Side-chain preferences of a minibinder against sigma-24

The starting design is an 81-residue minibinder of three helices, modelled against RNA polymerase subunit sigma-24 from Alteromonadaceae (possibly a single domain of it). All structures and effects on binding described here are computed rather than measured, and may be mistaken.

Target sequence: MFRQYRQTGDTAALSALYDQHSNNLYYYLLVMSDPITAADVTQKVWLKIIESCHDYQDKGRFQAWLFTIGHRMLIDEFRANKRWQADTDPDTLGAPLLTNIDTSDFHQLLKQLPFAQREAFSLQQEGFSLQDIATICSVPVETVKTRLRYARNTLRKHWKES

Starting binder: DLIREALRISRRVLEEEFDVFSVLGEAVLLEDEAEESGDDAAREVAKLILKFFRKAKNPPDNLEEARRLYREIEEIAERAQ

The two are predicted to dock like this:
Amino acid sequence: MFRQYRQTGDTAALSALYDQHSNNLYYYLLVMSDPITAADVTQKVWLKIIESCHDYQDKGRFQAWLFTIGHRMLIDEFRANKRWQADTDPDTLGAPLLTNIDTSDFHQLLKQLPFAQREAFSLQQEGFSLQDIATICSVPVETVKTRLRYARNTLRKHWKES
Amino acid sequence: DLIREALRISRRVLEEEFDVFSVLGEAVLLEDEAEESGDDAAREVAKLILKFFRKAKNPPDNLEEARRLYREIEEIAERAQ
């Protein structure tokens, strides 16, 4: 589908890729930020895809490429707005969840995880391998394993309490 | 125990008010816990849920497909008893 768009400029092929992937990208970005930022970054990602279609060389890995662009643009947005916070700091990887949140809503529980744990777990939900997550987040695989372990332990503890 | 959790998650698939995103999250947690405890039935259910919903698509448009998924999960749960 993406290969077809690259070769012919077929807008139906691009539309099919958008329909297939954009909702999942948006919800990932929403978990990691807010509705305004998620919508803005989603749009920027797709504009980048259109501009860069001749540069894509990762055969059969379109979803990983899409999320790598989305992750990079989100981080750039946070840095530009000085919203890059301590929860991207390794020291916050084991921080406990706040006790005053509604743990009966899994989406809200995810949003309370430290940024690094939240992004790793959210990418695992999409079905990305440990190596893909490591590539998307630009960290070693061992760091991804640690982030996922902490995320799952926290989610398991608080989700079952509801 | 894990099978009861799997059935709870599965019933949400039949409800009109389920969120695919939260179902995927719960299935990941279930798969991890099933791996740790060696519960093959719960692991099989978690994998079915994940395979079904990871397509980045809306829930099945056809209620019959959702019912077939739920029945398959129930059969796995019954064999585990």

The binder presents mainly its second helix. At one end, its F21 lies against target V31, H107, L110 and Q125, while S22 meets target F106 and E26 hydrogen-bonds to target W159. Further along, binder V28 and L29 flank target F121, binder D32 forms salt bridges with target R152 and R156, and binder E33 pairs with target K160. From helix 3, R54 hydrogen-bonds to the target backbone at Q124 and Q125. Each trial mutates the current lead, initially this design, and is compared with it.

1. F21L+D32Q+A56E is predicted to diminish binding greatly. No reliable pose emerges, so the new contacts are unknown. In helix 2, leucine offers less surface than the F21 ring, and glutamine lacks the charge that paired D32 with two target arginines. The loop residue A56 had only grazed target N24. Any of the three could contribute.

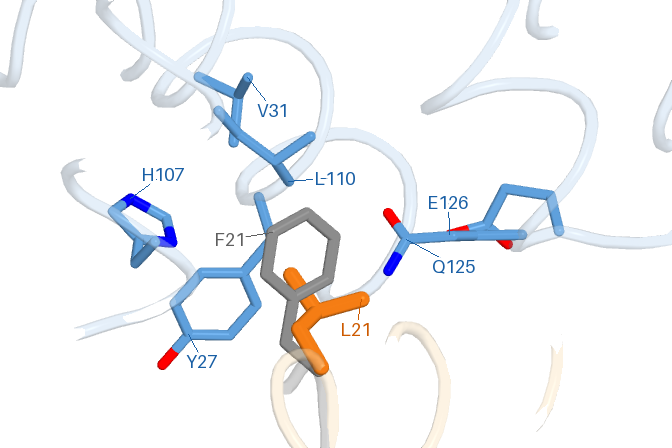
F21L, laid onto the earlier pose near target V31, H107, L110 and Q125, with the old side chain gray, the new one orange and target residues blue. These views use one predicted model apiece and draw its polar contacts as dashes; the text follows the consensus of the predictions, so the two can differ.

2. With S22G+R54Y+K55L, affinity is expected to fall sharply, and the binder has no dependable placement. Tyrosine cannot reproduce the way arginine donates several hydrogen bonds to the target backbone, and glycine may loosen helix 2 beside target F106. The binder's K55, in a loop, had no lasting contact to lose.

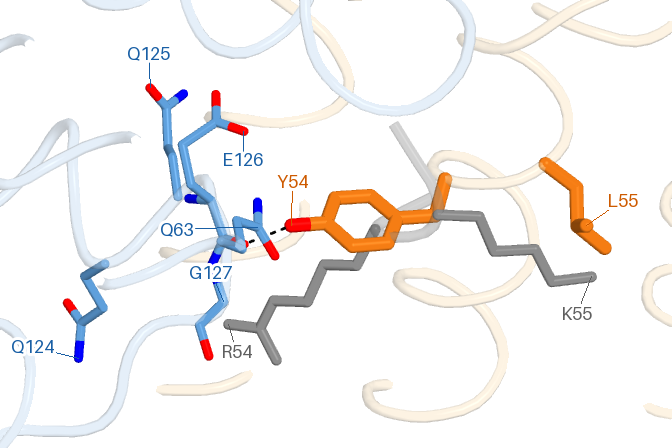
R54Y+K55L, with target Q124, Q125, E126 and G127.

3. K57R is expected to enhance affinity. The lysine, in the loop after helix 3, made no persistent contact, whereas arginine packs against and hydrogen-bonds to target N24 and forms a salt bridge with target E126. Binder L24 also settles against target Q125. Since the charge is unchanged, the benefit probably comes from the reach and broad bonding surface of the guanidinium group. This variant becomes the current lead.

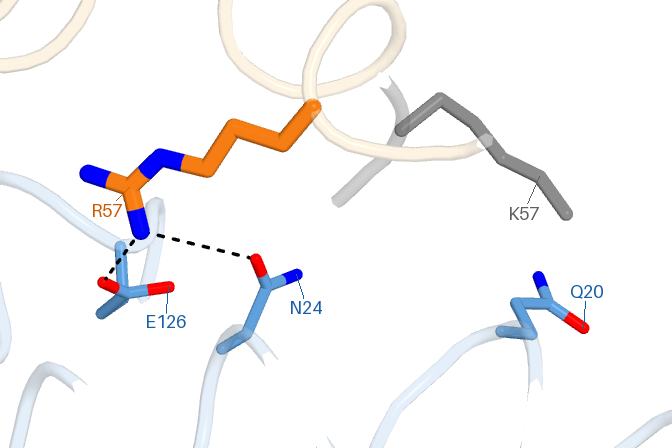
K57R, with target Q20, N24 and E126.

4. S22T+V45A+N58R is predicted to boost binding, and all three mutations are carried forward. In this lead S22 only brushes target F106 and W159; threonine, with its extra methyl group, packs against both. Position 45 in helix 3 stays out of contact, and the loop residue R58 gives up the asparagine's hydrogen bond to the backbone of target Q20. Binder L29 loses target R156, but an unfavorable approach between binder D19 and target D105 also disappears. The threonine is a plausible contributor, though its effect is not isolated.

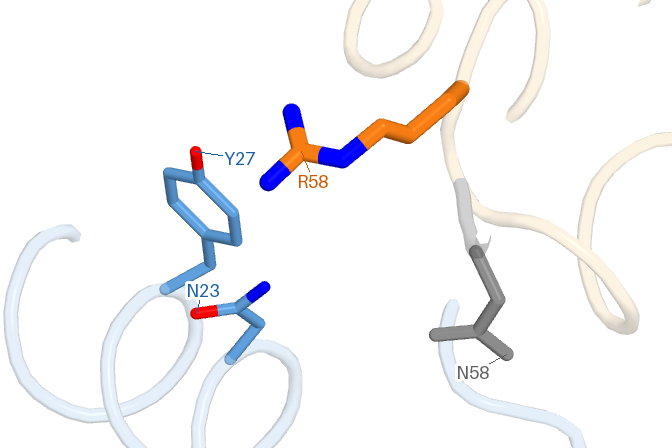
N58R, with the old binder laid onto the new pose, near target N23 and Y27.

5. A large reduction in affinity is expected from E26N+D32W+E36W, all in helix 2. N26 still bonds to target W159. W32 packs among target F121, Q124, L148 and R152 and hydrogen-bonds to Q124, but both salt bridges of D32 are gone, as is the one between binder E36 and target R156. The pose shifts. Added bulk appears to be a poor substitute for charge pairing here.

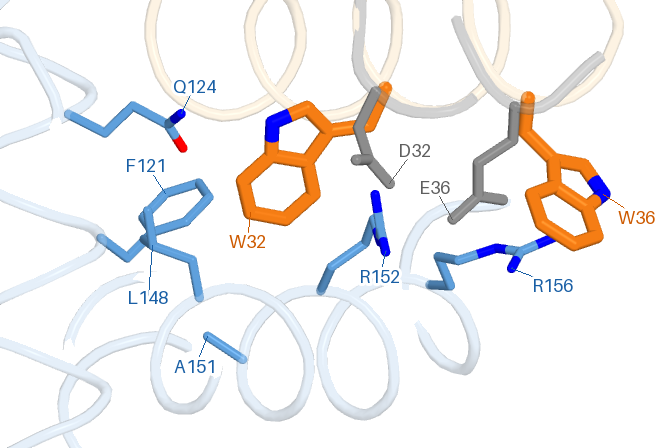
D32W+E36W, with target F121, Q124, L148, R152 and R156.

6. L24F+D32S+E33D, also in helix 2, is predicted to diminish binding severely. F24 rests against target Q125 and D33 pairs with target R156, but the short, neutral S32 scarcely reaches target R152. Binder F21 also loses its contacts with target F106 and Q125. Moving the salt bridge one residue along does not seem to compensate.

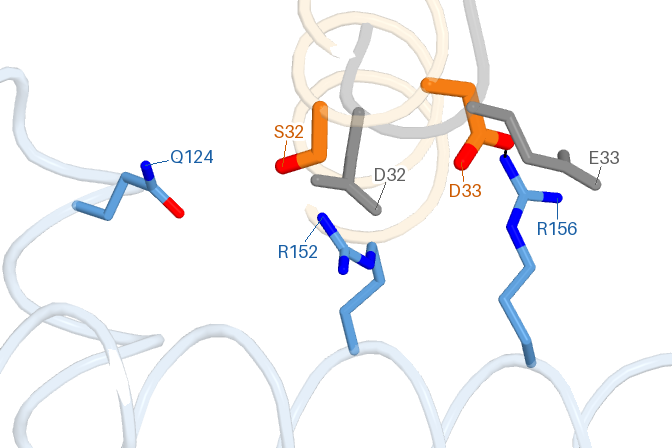
D32S+E33D, with target Q124, R152 and R156.

7. For F21E+E26L+D61E, the prediction is a boost in binding. E21 gives up the ring's contacts with target V31 and F106, but hydrogen-bonds to target H107 while keeping L110 and the backbone bond to Q125. L26 trades a hydrogen bond for packing against both target F106 and W159, aromatic residues that suit a nonpolar partner. The loop residue E61 makes no sustained contact. Elsewhere, binder L29 regains target R156, and R57 now bonds to target N24 through the backbone. The three mutations enter the current lead together, their shares unresolved.

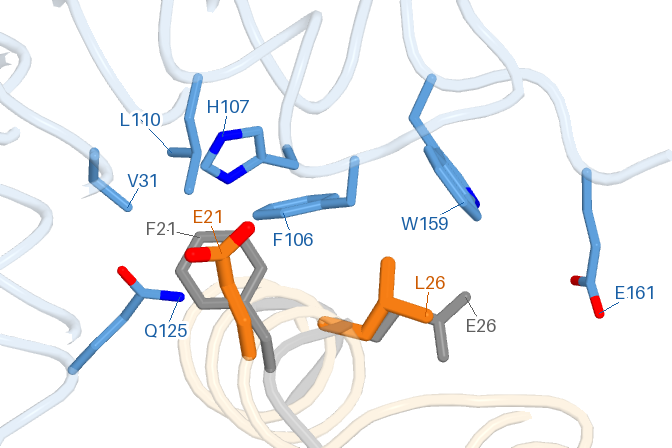
F21E+E26L, with target V31, F106, H107, L110, Q125 and W159.

8. F18M is expected to reduce affinity. In the loop before helix 2, phenylalanine lies against target E161, which methionine hardly reaches. The backbone bond from binder R57 to target N24 also lapses. A rigid ring may hold this edge of the interface better than a flexible chain.

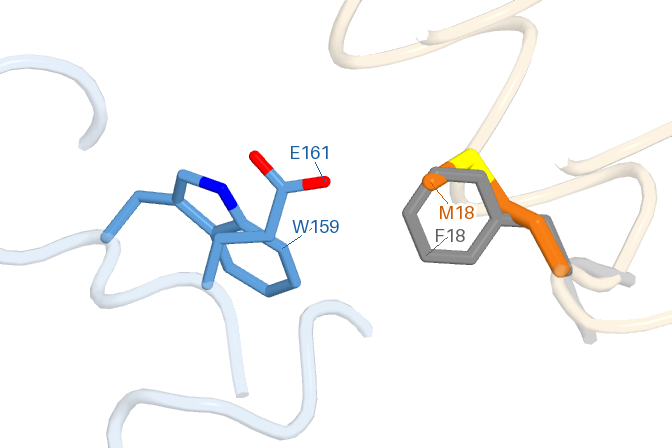
F18M, with target W159 and E161.

9. Binding is predicted to diminish drastically with E21D+L29I+R54H, for which no credible pose is found. Aspartate may be too short to reach target H107, and histidine too short to replace R54. Isoleucine branches close to the backbone, which could disturb the fit of binder L29 among target F106, F121, R152, L155 and R156.

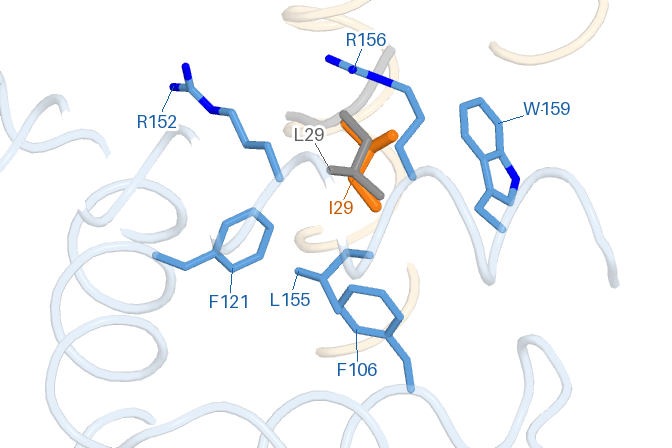
L29I, with target F106, F121, R152, L155, R156 and W159.

10. D19N is expected to reduce affinity substantially. The aspartate, in the loop before helix 2, has no regular target partner, and asparagine only skims target S104. Binder R57 loses its backbone bond to target N24, but the contacts do not account for so large an effect.

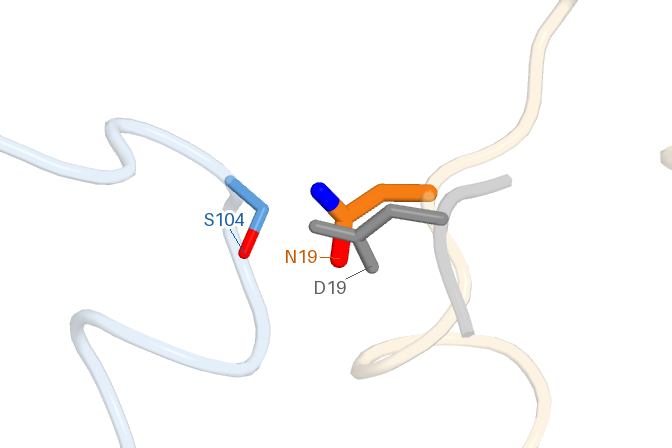
D19N, with target S104.

11. A steep loss of binding is predicted for L2P. Neither residue touches the target, yet binder E36 loses its salt bridge with target R156, and R57 its backbone bond to target N24. Proline may unsettle helix 1 or its packing within the binder, with indirect consequences for the interface.

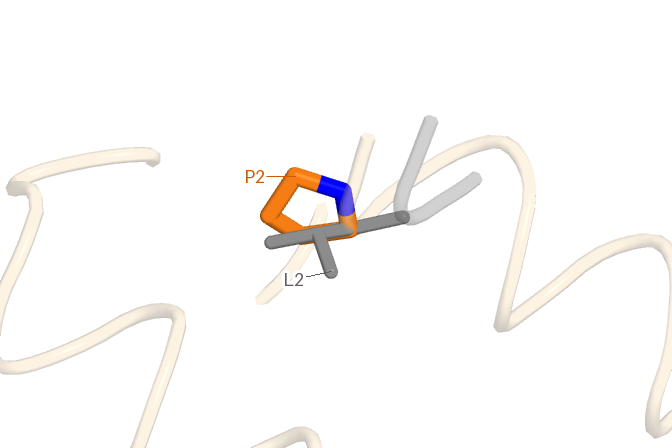
L2P, with no target residue close enough to be drawn.

12. R12Y is expected to reduce affinity greatly. From helix 1, arginine forms a salt bridge with target E161, whereas tyrosine finds no partner. Binder E21 also loses target H107, and binder L24 loses target Q125, although binder E33 gains a salt bridge with target K160. The R12 charge pair probably helps to seat the whole binder.

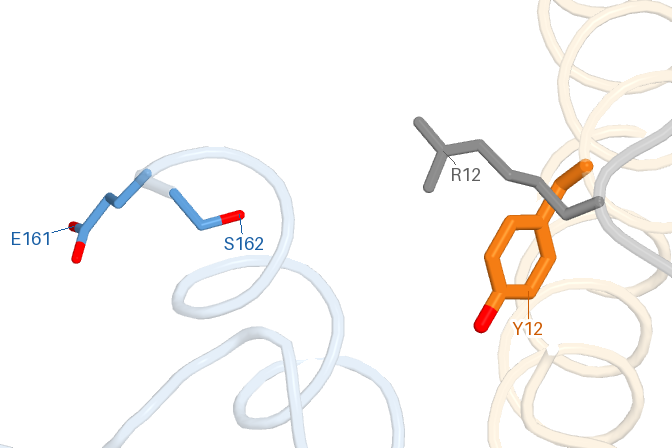
R12Y, with target E161 and S162.

13. R12F+D32N+R57K is predicted to diminish binding by a wide margin. Like tyrosine, F12 leaves target E161 unpaired. N32 hydrogen-bonds to target Q124 but cannot form the aspartate's salt bridges, and binder E36 switches from target R156 to R152. K57 keeps the pairing with target E126 while losing the arginine's packing on target Y27 and its backbone bond to N24. The removal of two interface charges is a likely cause.

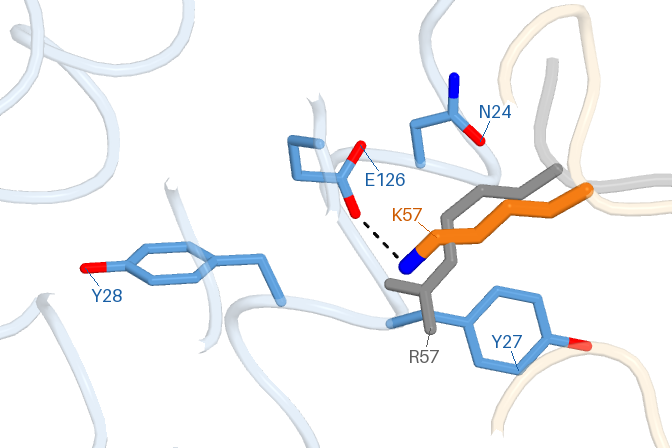
R57K, with target N24, Y27, Y28 and E126.

14. With E21T+D32W+R57N, affinity is expected to drop. T21 keeps the backbone bond to target Q125 but loses H107 and L110, W32 rests on target R152 without a salt bridge, and N57 disengages. Binder R58 takes over the contacts with target N24 and E126, which may cushion the loss.

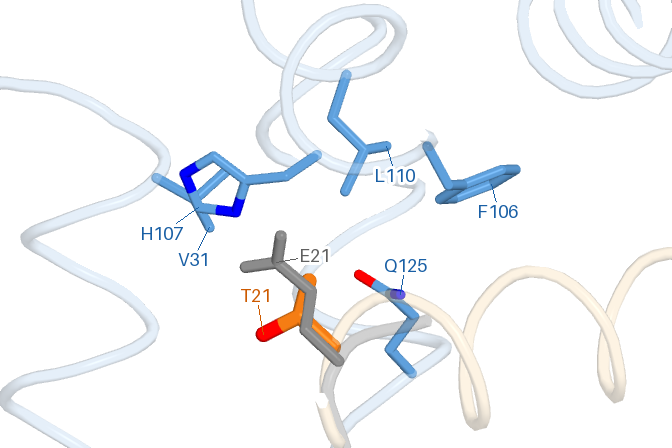
E21T, with target V31, F106, H107, L110 and Q125.

15. E36D+R54S+R57E is predicted to diminish binding heavily, leaving no trustworthy pose. Aspartate shortens the reach toward target R156, serine probably cannot span the gap to the target backbone, and E57 would bring a like charge toward target E126.

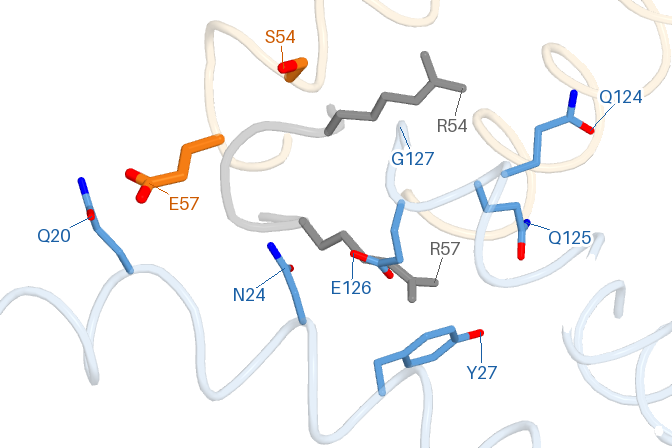
R54S+R57E, with target N24, Y27, Q124, Q125, E126 and G127.

16. R8K is expected to reduce affinity. The helix 1 arginine makes only a glancing contact with target E161 and lysine makes none, while binder E33 gains a salt bridge with target K160. These small changes leave the outcome largely unexplained.

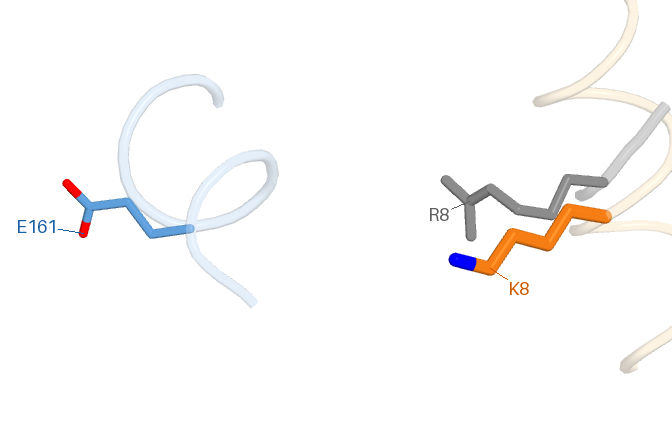
R8K, with target E161.

17. The prediction for R8Y+E21Q+L26I is diminished binding. Y8 stays clear of the target. Q21 retains target L110 and the backbone bond to Q125 but loses H107, suggesting that the carboxylate matters as well as length. I26 keeps target W159 but no longer reaches F106, perhaps because of its different branching.

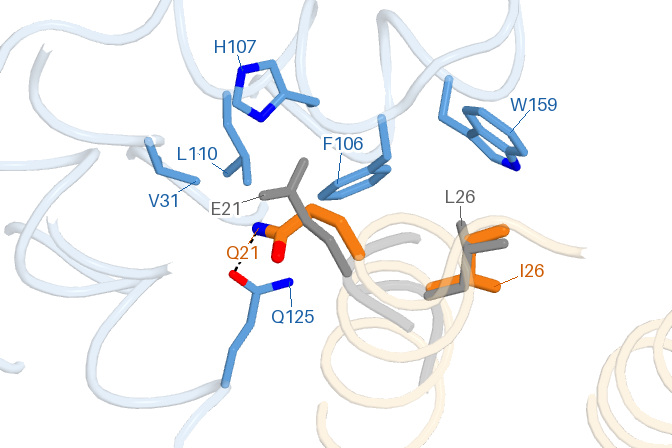
E21Q+L26I, with target V31, F106, H107, L110, Q125 and W159.

18. L26M+D32H+R54L is expected to reduce affinity sharply, and the complex cannot be modelled with confidence. Methionine remains nonpolar, but histidine removes the negative charge facing target R152 and R156, and the leucine side chain cannot hydrogen-bond. Every variant lacking binder R54 loses a defined pose, although each carries other mutations too.

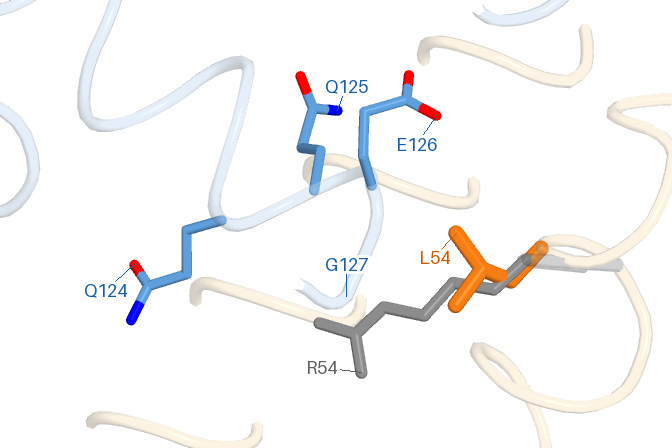
R54L, with target Q124, Q125, E126 and G127.

The best design overall comes from trial 7 and carries F21E+S22T+E26L+V45A+K57R+N58R+D61E. Its interface is modelled with confidence, and it is predicted to bind far better than the starting design.

Final binder: DLIREALRISRRVLEEEFDVETVLGLAVLLEDEAEESGDDAAREAAKLILKFFRKARRPPENLEEARRLYREIEEIAERAQ

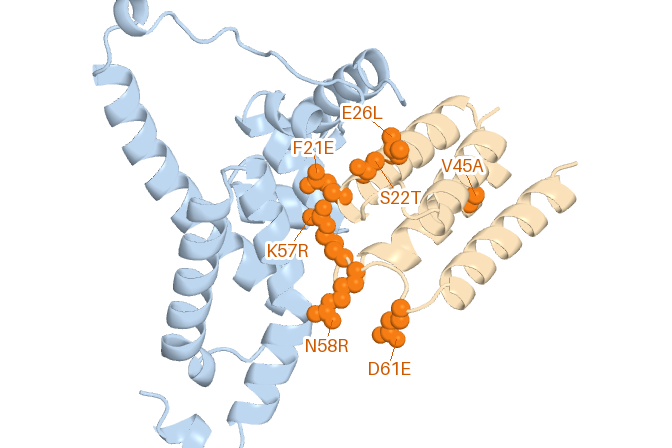
The final complex, with the target pale blue, the binder pale orange and side chains that differ from the start as orange spheres.

Against this target, the predictions favor a nonpolar stripe on helix 2 bordered by well-placed polar and charged groups. Binder T22 and L26 cover target F106 and W159, while V28 and L29 pack around target F121. Acidic side chains are preferred at binder 32 and 36, facing target R152 and R156, and glutamate at 21 reaches target H107. Arginine is favored at binder 12 for target E161, at 54 for the target backbone at Q124 and Q125, and at 57 for target N24 and E126. Single mutations support R12, F18 and R57 directly, along with L2, R8 and D19, which make little or no target contact. The preferences along helix 2 and at 54 rest on combined mutations and are less certain.

The predictions argue against neutralizing D32, exchanging R12 for an aromatic residue, replacing R54 or placing proline at position 2. Even conservative exchanges, such as arginine to lysine or aspartate to asparagine, can carry a predicted cost in affinity.